Mutating a minibinder against Gar1

A phenylalanine lies on a strand of Gar1, just ahead of a glycine-proline-valine loop, offering a binder an aromatic ring with nonpolar neighbors. Our target is this H/ACA RNA-protein complex protein from the Asgard archaea, possibly a single domain of it, and our binder is a helical protein of 72 residues. All the structures and outcomes here are computed predictions, untested by experiment.

Target sequence: MNLRRLGKVLHVSKTGSIILRTQKIPGIGTSVVDKSLDRIGTVSDVFGPVTHPYVAVSPANNVDTDRLVNRVLYLYEG

Starting binder: MNLKLMEKFKSEFHLGQQGKPLIEMFVYINYLIENKDEEKIKELMVKEFKYVFDEKLIKELAKDMIEFLKSQ

A model of the two together, with the target as the first chain:
């Protein structure tokens, strides 16, 4: 089980995706959790500068994405 | 724009699933910089791309692209 800091949520896209910026590219499909290990969603896209990319996270059902803005999320690499 | 610049952009930016609009944004920004019409780049990109990306993301992408182009 491996928990790695992904980054702080910048905003939520019009399609409901959670947008963050990160230093290290995560794998598409990697599970995303908060600091309490509650499931947030999965990495769905990576784009922008290779050294400081943007990451889109597709939220899990019943996640209140608007409350996530400015919160730090984590990759759950188990 | 020339092929070498486009290839360098593609090597330094992940295109992701929305790669076509990212390329369109890059081409438009490069045009504005080359024609010395830089003052409203971010506002123009928001207007043109607001149905593809969120406004905050557009402004950050534009900043990244301007920084890239100015480093060339």
């Amino acid at each position: 089980m491996n928990l790695r800091r992904l980054g702080k949520v910048l905003h939520v896209s019009k399609t409901g995706s959670i947008i963050l910026r990160t230093q290290k590219i995560p794998g598409i499909g990697t599970s995303v959790v908060d600091k309490s290990l509650d499931r947030i969603g999965t990495v769905s896209d990576v784009f922008g500068p290779v050294t400081h990319p943007y990451v889109a996270v597709s939220p899990a059902n019943n996640v209140d994405t608007d409350r996530l803005v400015n919160r730090v999320l984590y990759l759950y690499e188990g | 724009m020339n092929l070498k610049l486009m290839e360098k952009f593609k090597s330094e930016f992940h295109l992701g699933q929305q790669g076509k609009p990212l390329i369109e944004m890059f081409v438009y920004i490069n045009y504005l910089i080359e024609n010395k019409d830089e003052e409203k780049i971010k506002e123009l990109m928001v207007k043109e791309f607001k149905y593809v990306f969120d406004e905050k993301l557009i402004k950050e992408l534009a900043k990244d692209m301007i920084e890239f182009l100015k480093s060339q």

That phenylalanine is target F47. In the starting model, the binder loop after helix 1 runs along target residues S44 to V50, while binder helix 4 lies across target H11, R21, F47 and Y54. Each trial mutates the best design so far, called the baseline, and is compared with it.

Q: What happens with D54E/K56Q/L61V, in binder helix 4 and the loop before it?

A: Predicted binding is weaker. In the baseline, binder D54 rests against target H11 and S13 and hydrogen-bonds to the target K14 backbone, binder K56 touches target H11, and binder L61 meets target Y54. The variant cannot be placed confidently. A longer acid or a shorter hydrophobic side chain might spoil the fit, but the mutations cannot be judged separately.

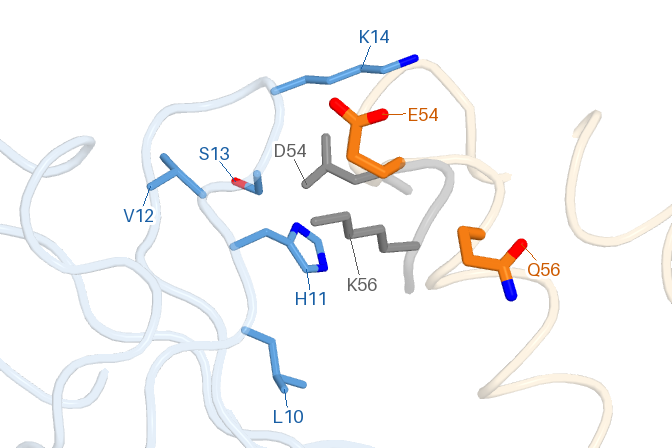
D54E and K56Q near target H11, S13 and K14, with old side chains gray, new ones orange and target residues blue. Dashes in these pictures mark polar contacts in a single prediction; the text follows the consensus of the predictions, so the two can differ.

Q: How does S11T, in binder helix 1, fare?

A: It is inferior by the score. Binder S11 only grazes target V50, and the variant has no reliable pose. The contacts do not explain the loss, though threonine's branched side chain may suit a helix less well.

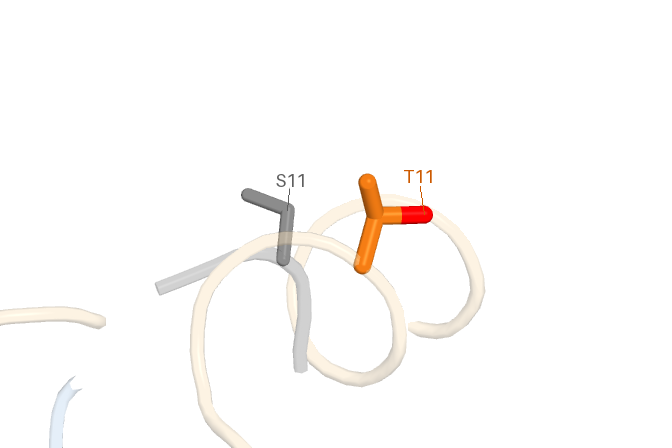
S11T, with no target residue near enough to be drawn.

Q: What about F13I/H14Q/D54Y, all in binder loops?

A: The predicted loss is large. Binder F13 normally lies against target G48 and P49, while binder H14 nestles among target I25, V46, F47 and V50 and shares a backbone hydrogen bond with target G48. Both rings go, the acid near target K14 becomes a bulky tyrosine, and no dependable pose remains. Any of these changes could contribute.

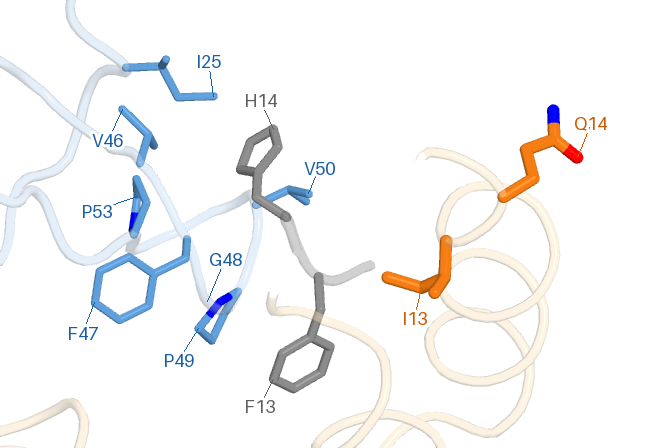
H14Q and F13I laid onto the earlier design's pose, near target I25 and V46 through V50.

Q: And if the binder loop receives H14S alone?

A: This is a predicted loss, with the binder's placement uncertain. Serine could in principle keep the backbone bond to target G48, but it is small and polar, and probably covers little of the nonpolar patch that histidine touches.

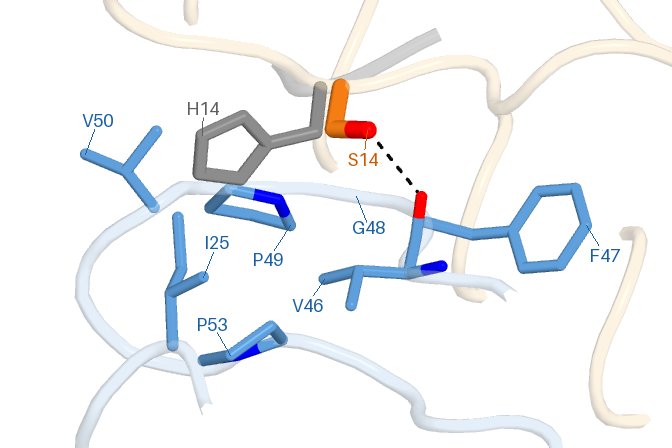
H14S beside target I25, V46, F47, G48 and V50.

Q: Further along that loop, what does Q17P do?

A: It makes predicted binding weaker. Binder Q17 hydrogen-bonds to the backbone of target S44, leans on target D45 and bonds to that aspartate through its own backbone. Proline has no backbone amide hydrogen to donate and restricts the loop's shape, either of which could explain why no convincing pose emerges.

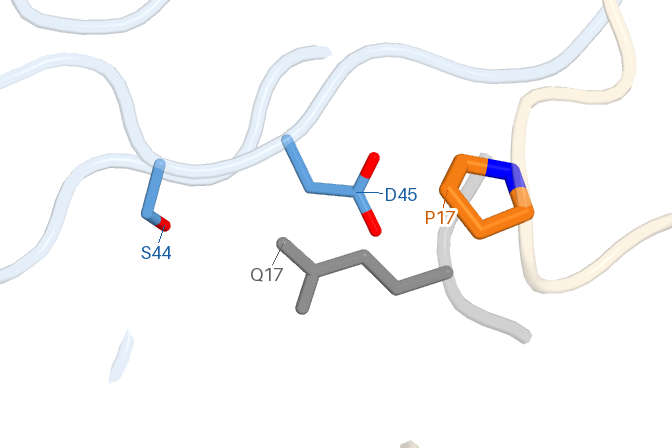
Q17P next to target S44 and D45.

Q: What does Q17K do at the same position?

A: Predicted binding is stronger, and Q17K joins the baseline. Lysine keeps glutamine's contacts with target S44 and D45, while elsewhere binder D54 loses touch with target H11. No new contact accounts for the gain. A positive charge near target D45 plausibly helps, although no salt bridge is modelled.

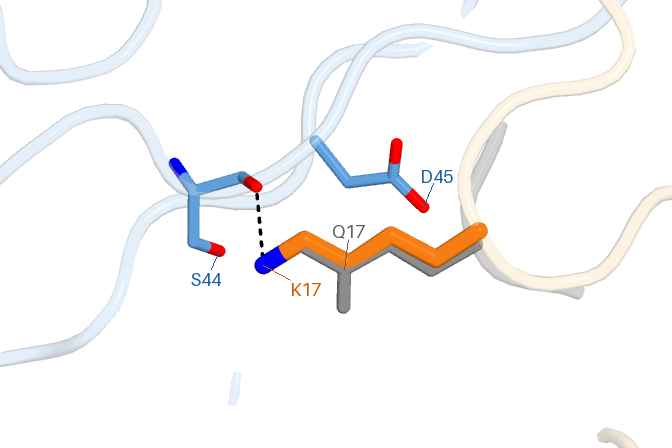
Q17K next to target S44 and D45.

Q: How does L15D/L22F/K50R fare, spanning that loop and binder helices 2 and 3?

A: It is far inferior by the score. Binder L15 and L22 each brush target F47 in the baseline, and the backbone of binder K50 hydrogen-bonds to target K14. The variant cannot be positioned reliably. A charge or a bigger ring near target F47 may be unwelcome, but no mutation is isolated here.

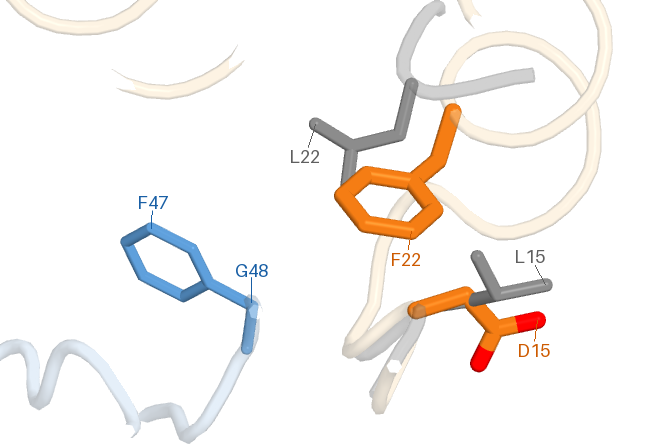
L22F and L15D near target F47 and G48.

Q: What follows from L61Y, in binder helix 4?

A: A large predicted loss follows. Binder L61 sits against target Y54, and with tyrosine there is no trustworthy pose. The rigid, hydroxyl-bearing ring may not fit the space that leucine fills.

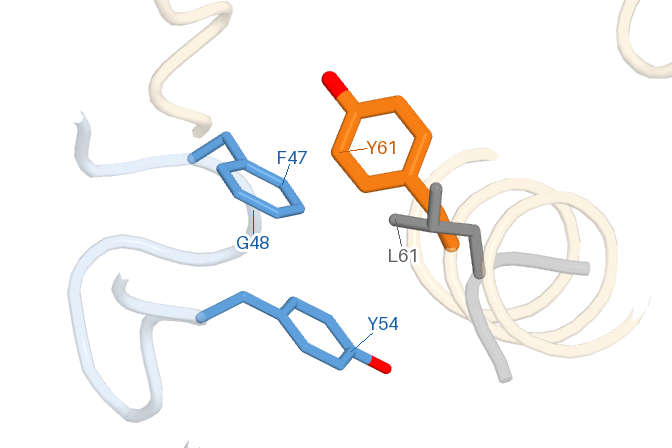
L61Y with target F47, G48 and Y54.

Q: And L61M in its place?

A: Predicted binding is again much weaker, and the contact with target Y54 gives way to an uncertain pose. Methionine is nonpolar and close to leucine in size, so bulk alone cannot explain both results. The position seems to favor leucine's particular branched shape.

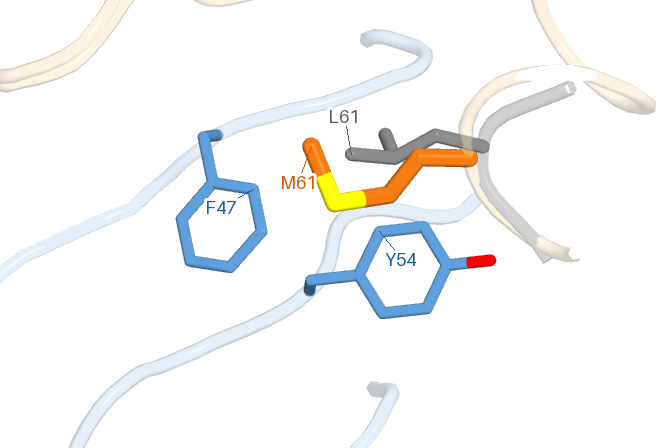
L61M with target F47 and Y54.

Q: What comes of D54L, in the loop before binder helix 4?

A: The result is a predicted loss. Binder D54 touches target S13 in this baseline, whereas leucine lies against target H11, which binder L57 now reaches too. The new packing evidently does not compensate, perhaps because aspartate better suits the polar surroundings of target S13 and K14.

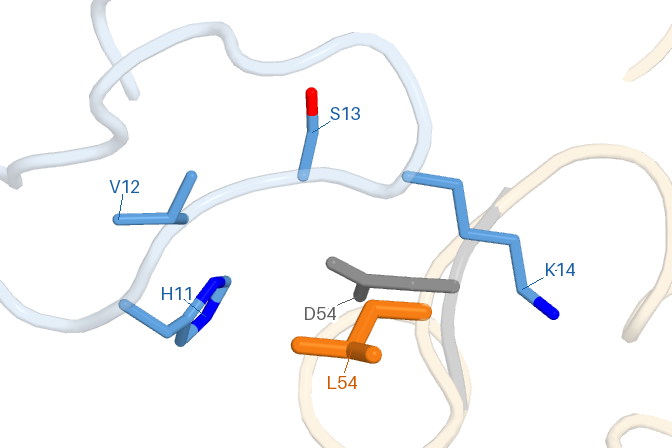
D54L near target H11, V12, S13 and K14.

Q: What about E12L/K17N/Q18M, in binder helix 1 and the following loop?

A: Predicted binding is far weaker. In the baseline, binder E12 pairs backbone to backbone with target V50, binder K17 engages target S44 and D45, and binder Q18 hardly reaches that aspartate. The variant's pose is unresolved. Removing lysine's charge may matter, but so may either new hydrophobic side chain.

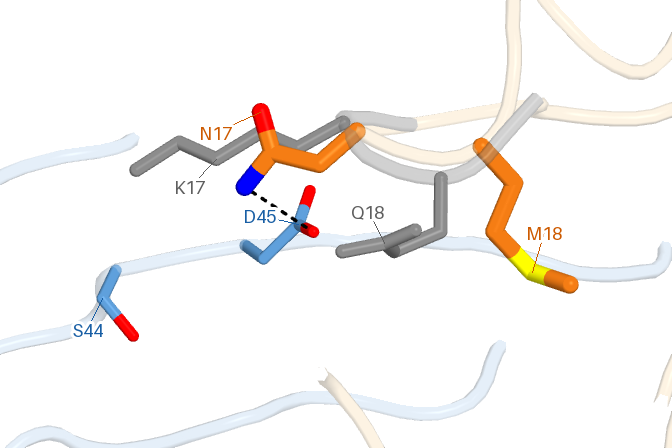
K17N and Q18M beside target S44 and D45.

Q: How does binder helix 4 respond to L57M?

A: With a large predicted loss. Binder L57 fits against both target F47 and Y54, while the methionine variant finds no reliable placement. A compact, branched side chain probably sits against these rings better than a longer, flexible one.

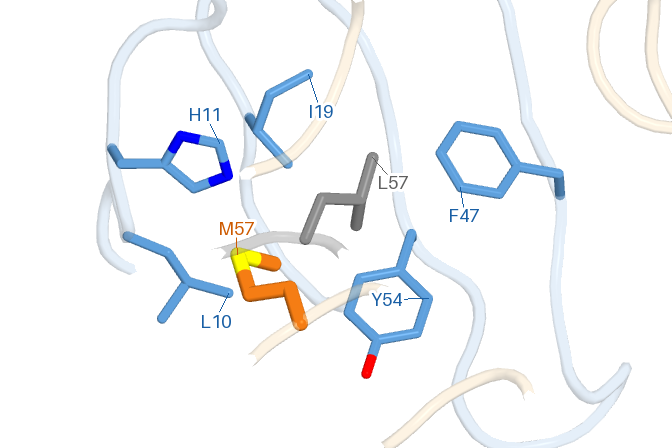
L57M among target H11, I19, F47 and Y54.

Q: Back in the loop after binder helix 1, what does H14V do?

A: It brings a large predicted gain and is carried forward with Q17K. Valine touches the same target residues as histidine, I25, V46, F47 and V50, and keeps the backbone bond to target G48. Since the partners are unchanged, the likely difference is how well the side chain suits them. Valine is nonpolar like the patch, and its branching favors an extended backbone. That reading also fits the loss with serine and, less directly, the combined trial containing glutamine.

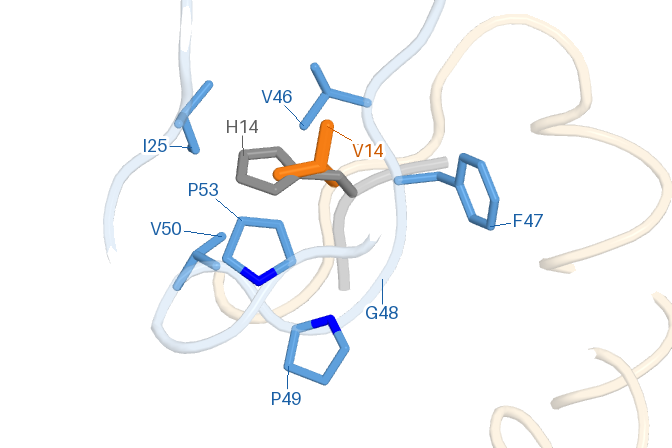
H14V beside target I25, V46, F47, G48 and V50.

Q: With binder V14 in place, how does L57M fare?

A: Once more it is far inferior by the score. Leucine's packing against target F47 and Y54 is replaced by an uncertain pose, suggesting that the altered loop cannot make up for a poor fit on helix 4.

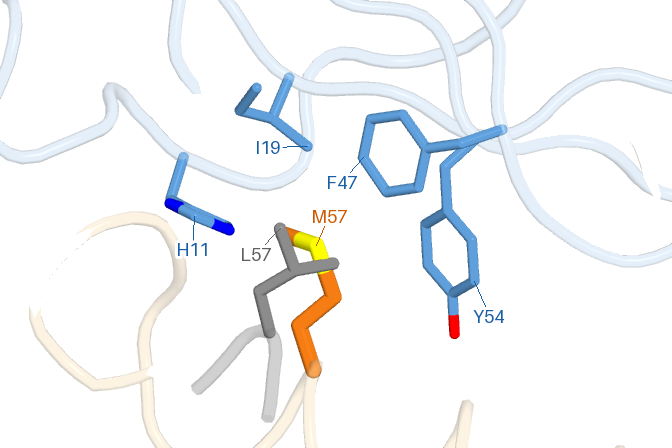
L57M near target H11, I19, F47 and Y54.

Q: What happens with E24K/D37S/K56P, in binder helix 2, a loop and helix 4 respectively?

A: The variant is superior by the score, and all three mutations enter the baseline. Binder positions 24 and 37 have no lasting contact with the target before or after, and binder P56 touches target H11 as lysine does. Elsewhere, binder L22 settles against target F47, and binder E60 regains the salt bridge to target R21 seen in the starting design. Proline often suits the beginning of a helix and might steady this one, but the credit belongs to the set.

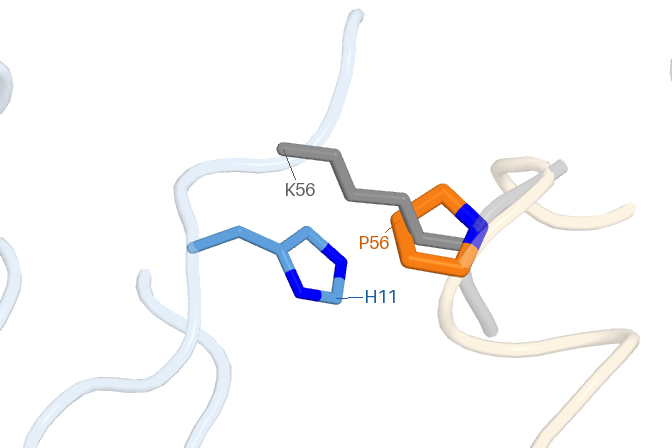
K56P beside target H11.

Q: What about F13P/L22I/F53E, in two binder loops and helix 2?

A: Predicted binding is much weaker, and the binder shifts on the target. Binder F13 covers target G48 and P49 in the baseline, but proline makes no stable contact, and binder residue 22, now isoleucine, moves onto that pair from target F47. Binder position 53 loses its faint touch on target K14. The backbone bond from binder E12 to target V50 also goes, and binder V14 leaves target I25 and V46. The loop appears to be dislodged, though no single mutation can be blamed.

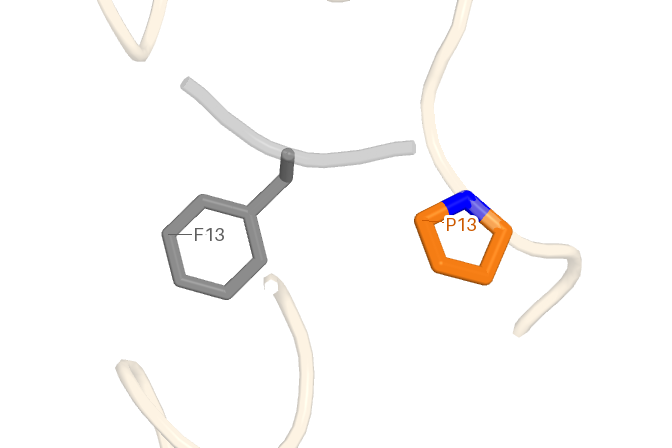
F13P with the old binder laid onto the new pose and no target residue near enough to be drawn.

Q: What does E12D do in binder helix 1?

A: Predicted binding is essentially unchanged, so the baseline keeps E12. Both acids hydrogen-bond to target V50 backbone to backbone, which probably explains why shortening the side chain matters so little.

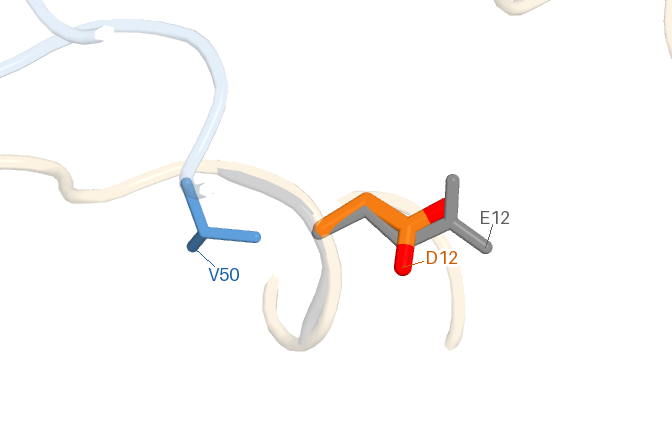
E12D beside target V50.

The best design overall carries H14V/Q17K/E24K/D37S/K56P. Its predicted binding is far stronger than that of the starting design, and its interface is modelled with confidence.

Final binder: MNLKLMEKFKSEFVLGKQGKPLIKMFVYINYLIENKSEEKIKELMVKEFKYVFDEPLIKELAKDMIEFLKSQ

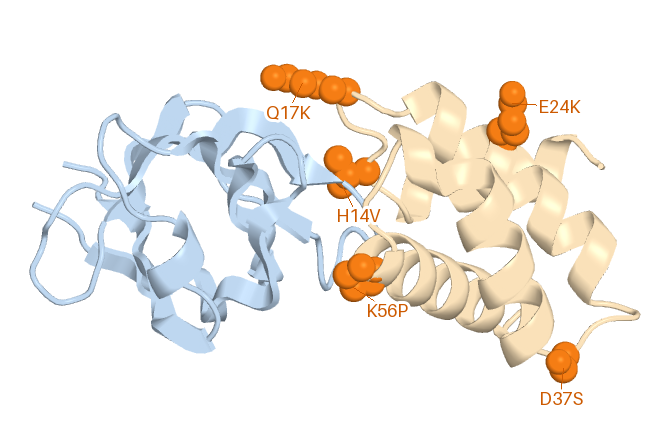
The whole final complex, with the target pale blue, the binder pale orange and side chains that differ from the start shown as orange spheres.

So what does Gar1 want from a binder? The predictions favor well-fitted nonpolar side chains around target F47: valine at binder position 14, and leucines at binder positions 57 and 61, both of which meet target F47 and Y54 in the final model. Binder F13 and L22 extend this surface, although neither is varied alone.

Around that core, the favored design keeps backbone hydrogen bonds from binder positions 12, 14 and 50 to target V50, G48 and K14, respectively. It places binder K17 by target D45, binder D54 by target S13 and K14, and binder P56 against target H11. Binder E60 and D64, which are never mutated, form salt bridges with target R21.

The predictions argue against serine at binder position 14, proline at 17, leucine at 54 and threonine at 11, and strongly against methionine at 57 or 61 and tyrosine at 61. Beside this target's aromatic rings, being hydrophobic does not appear to be enough: the shape must fit as well.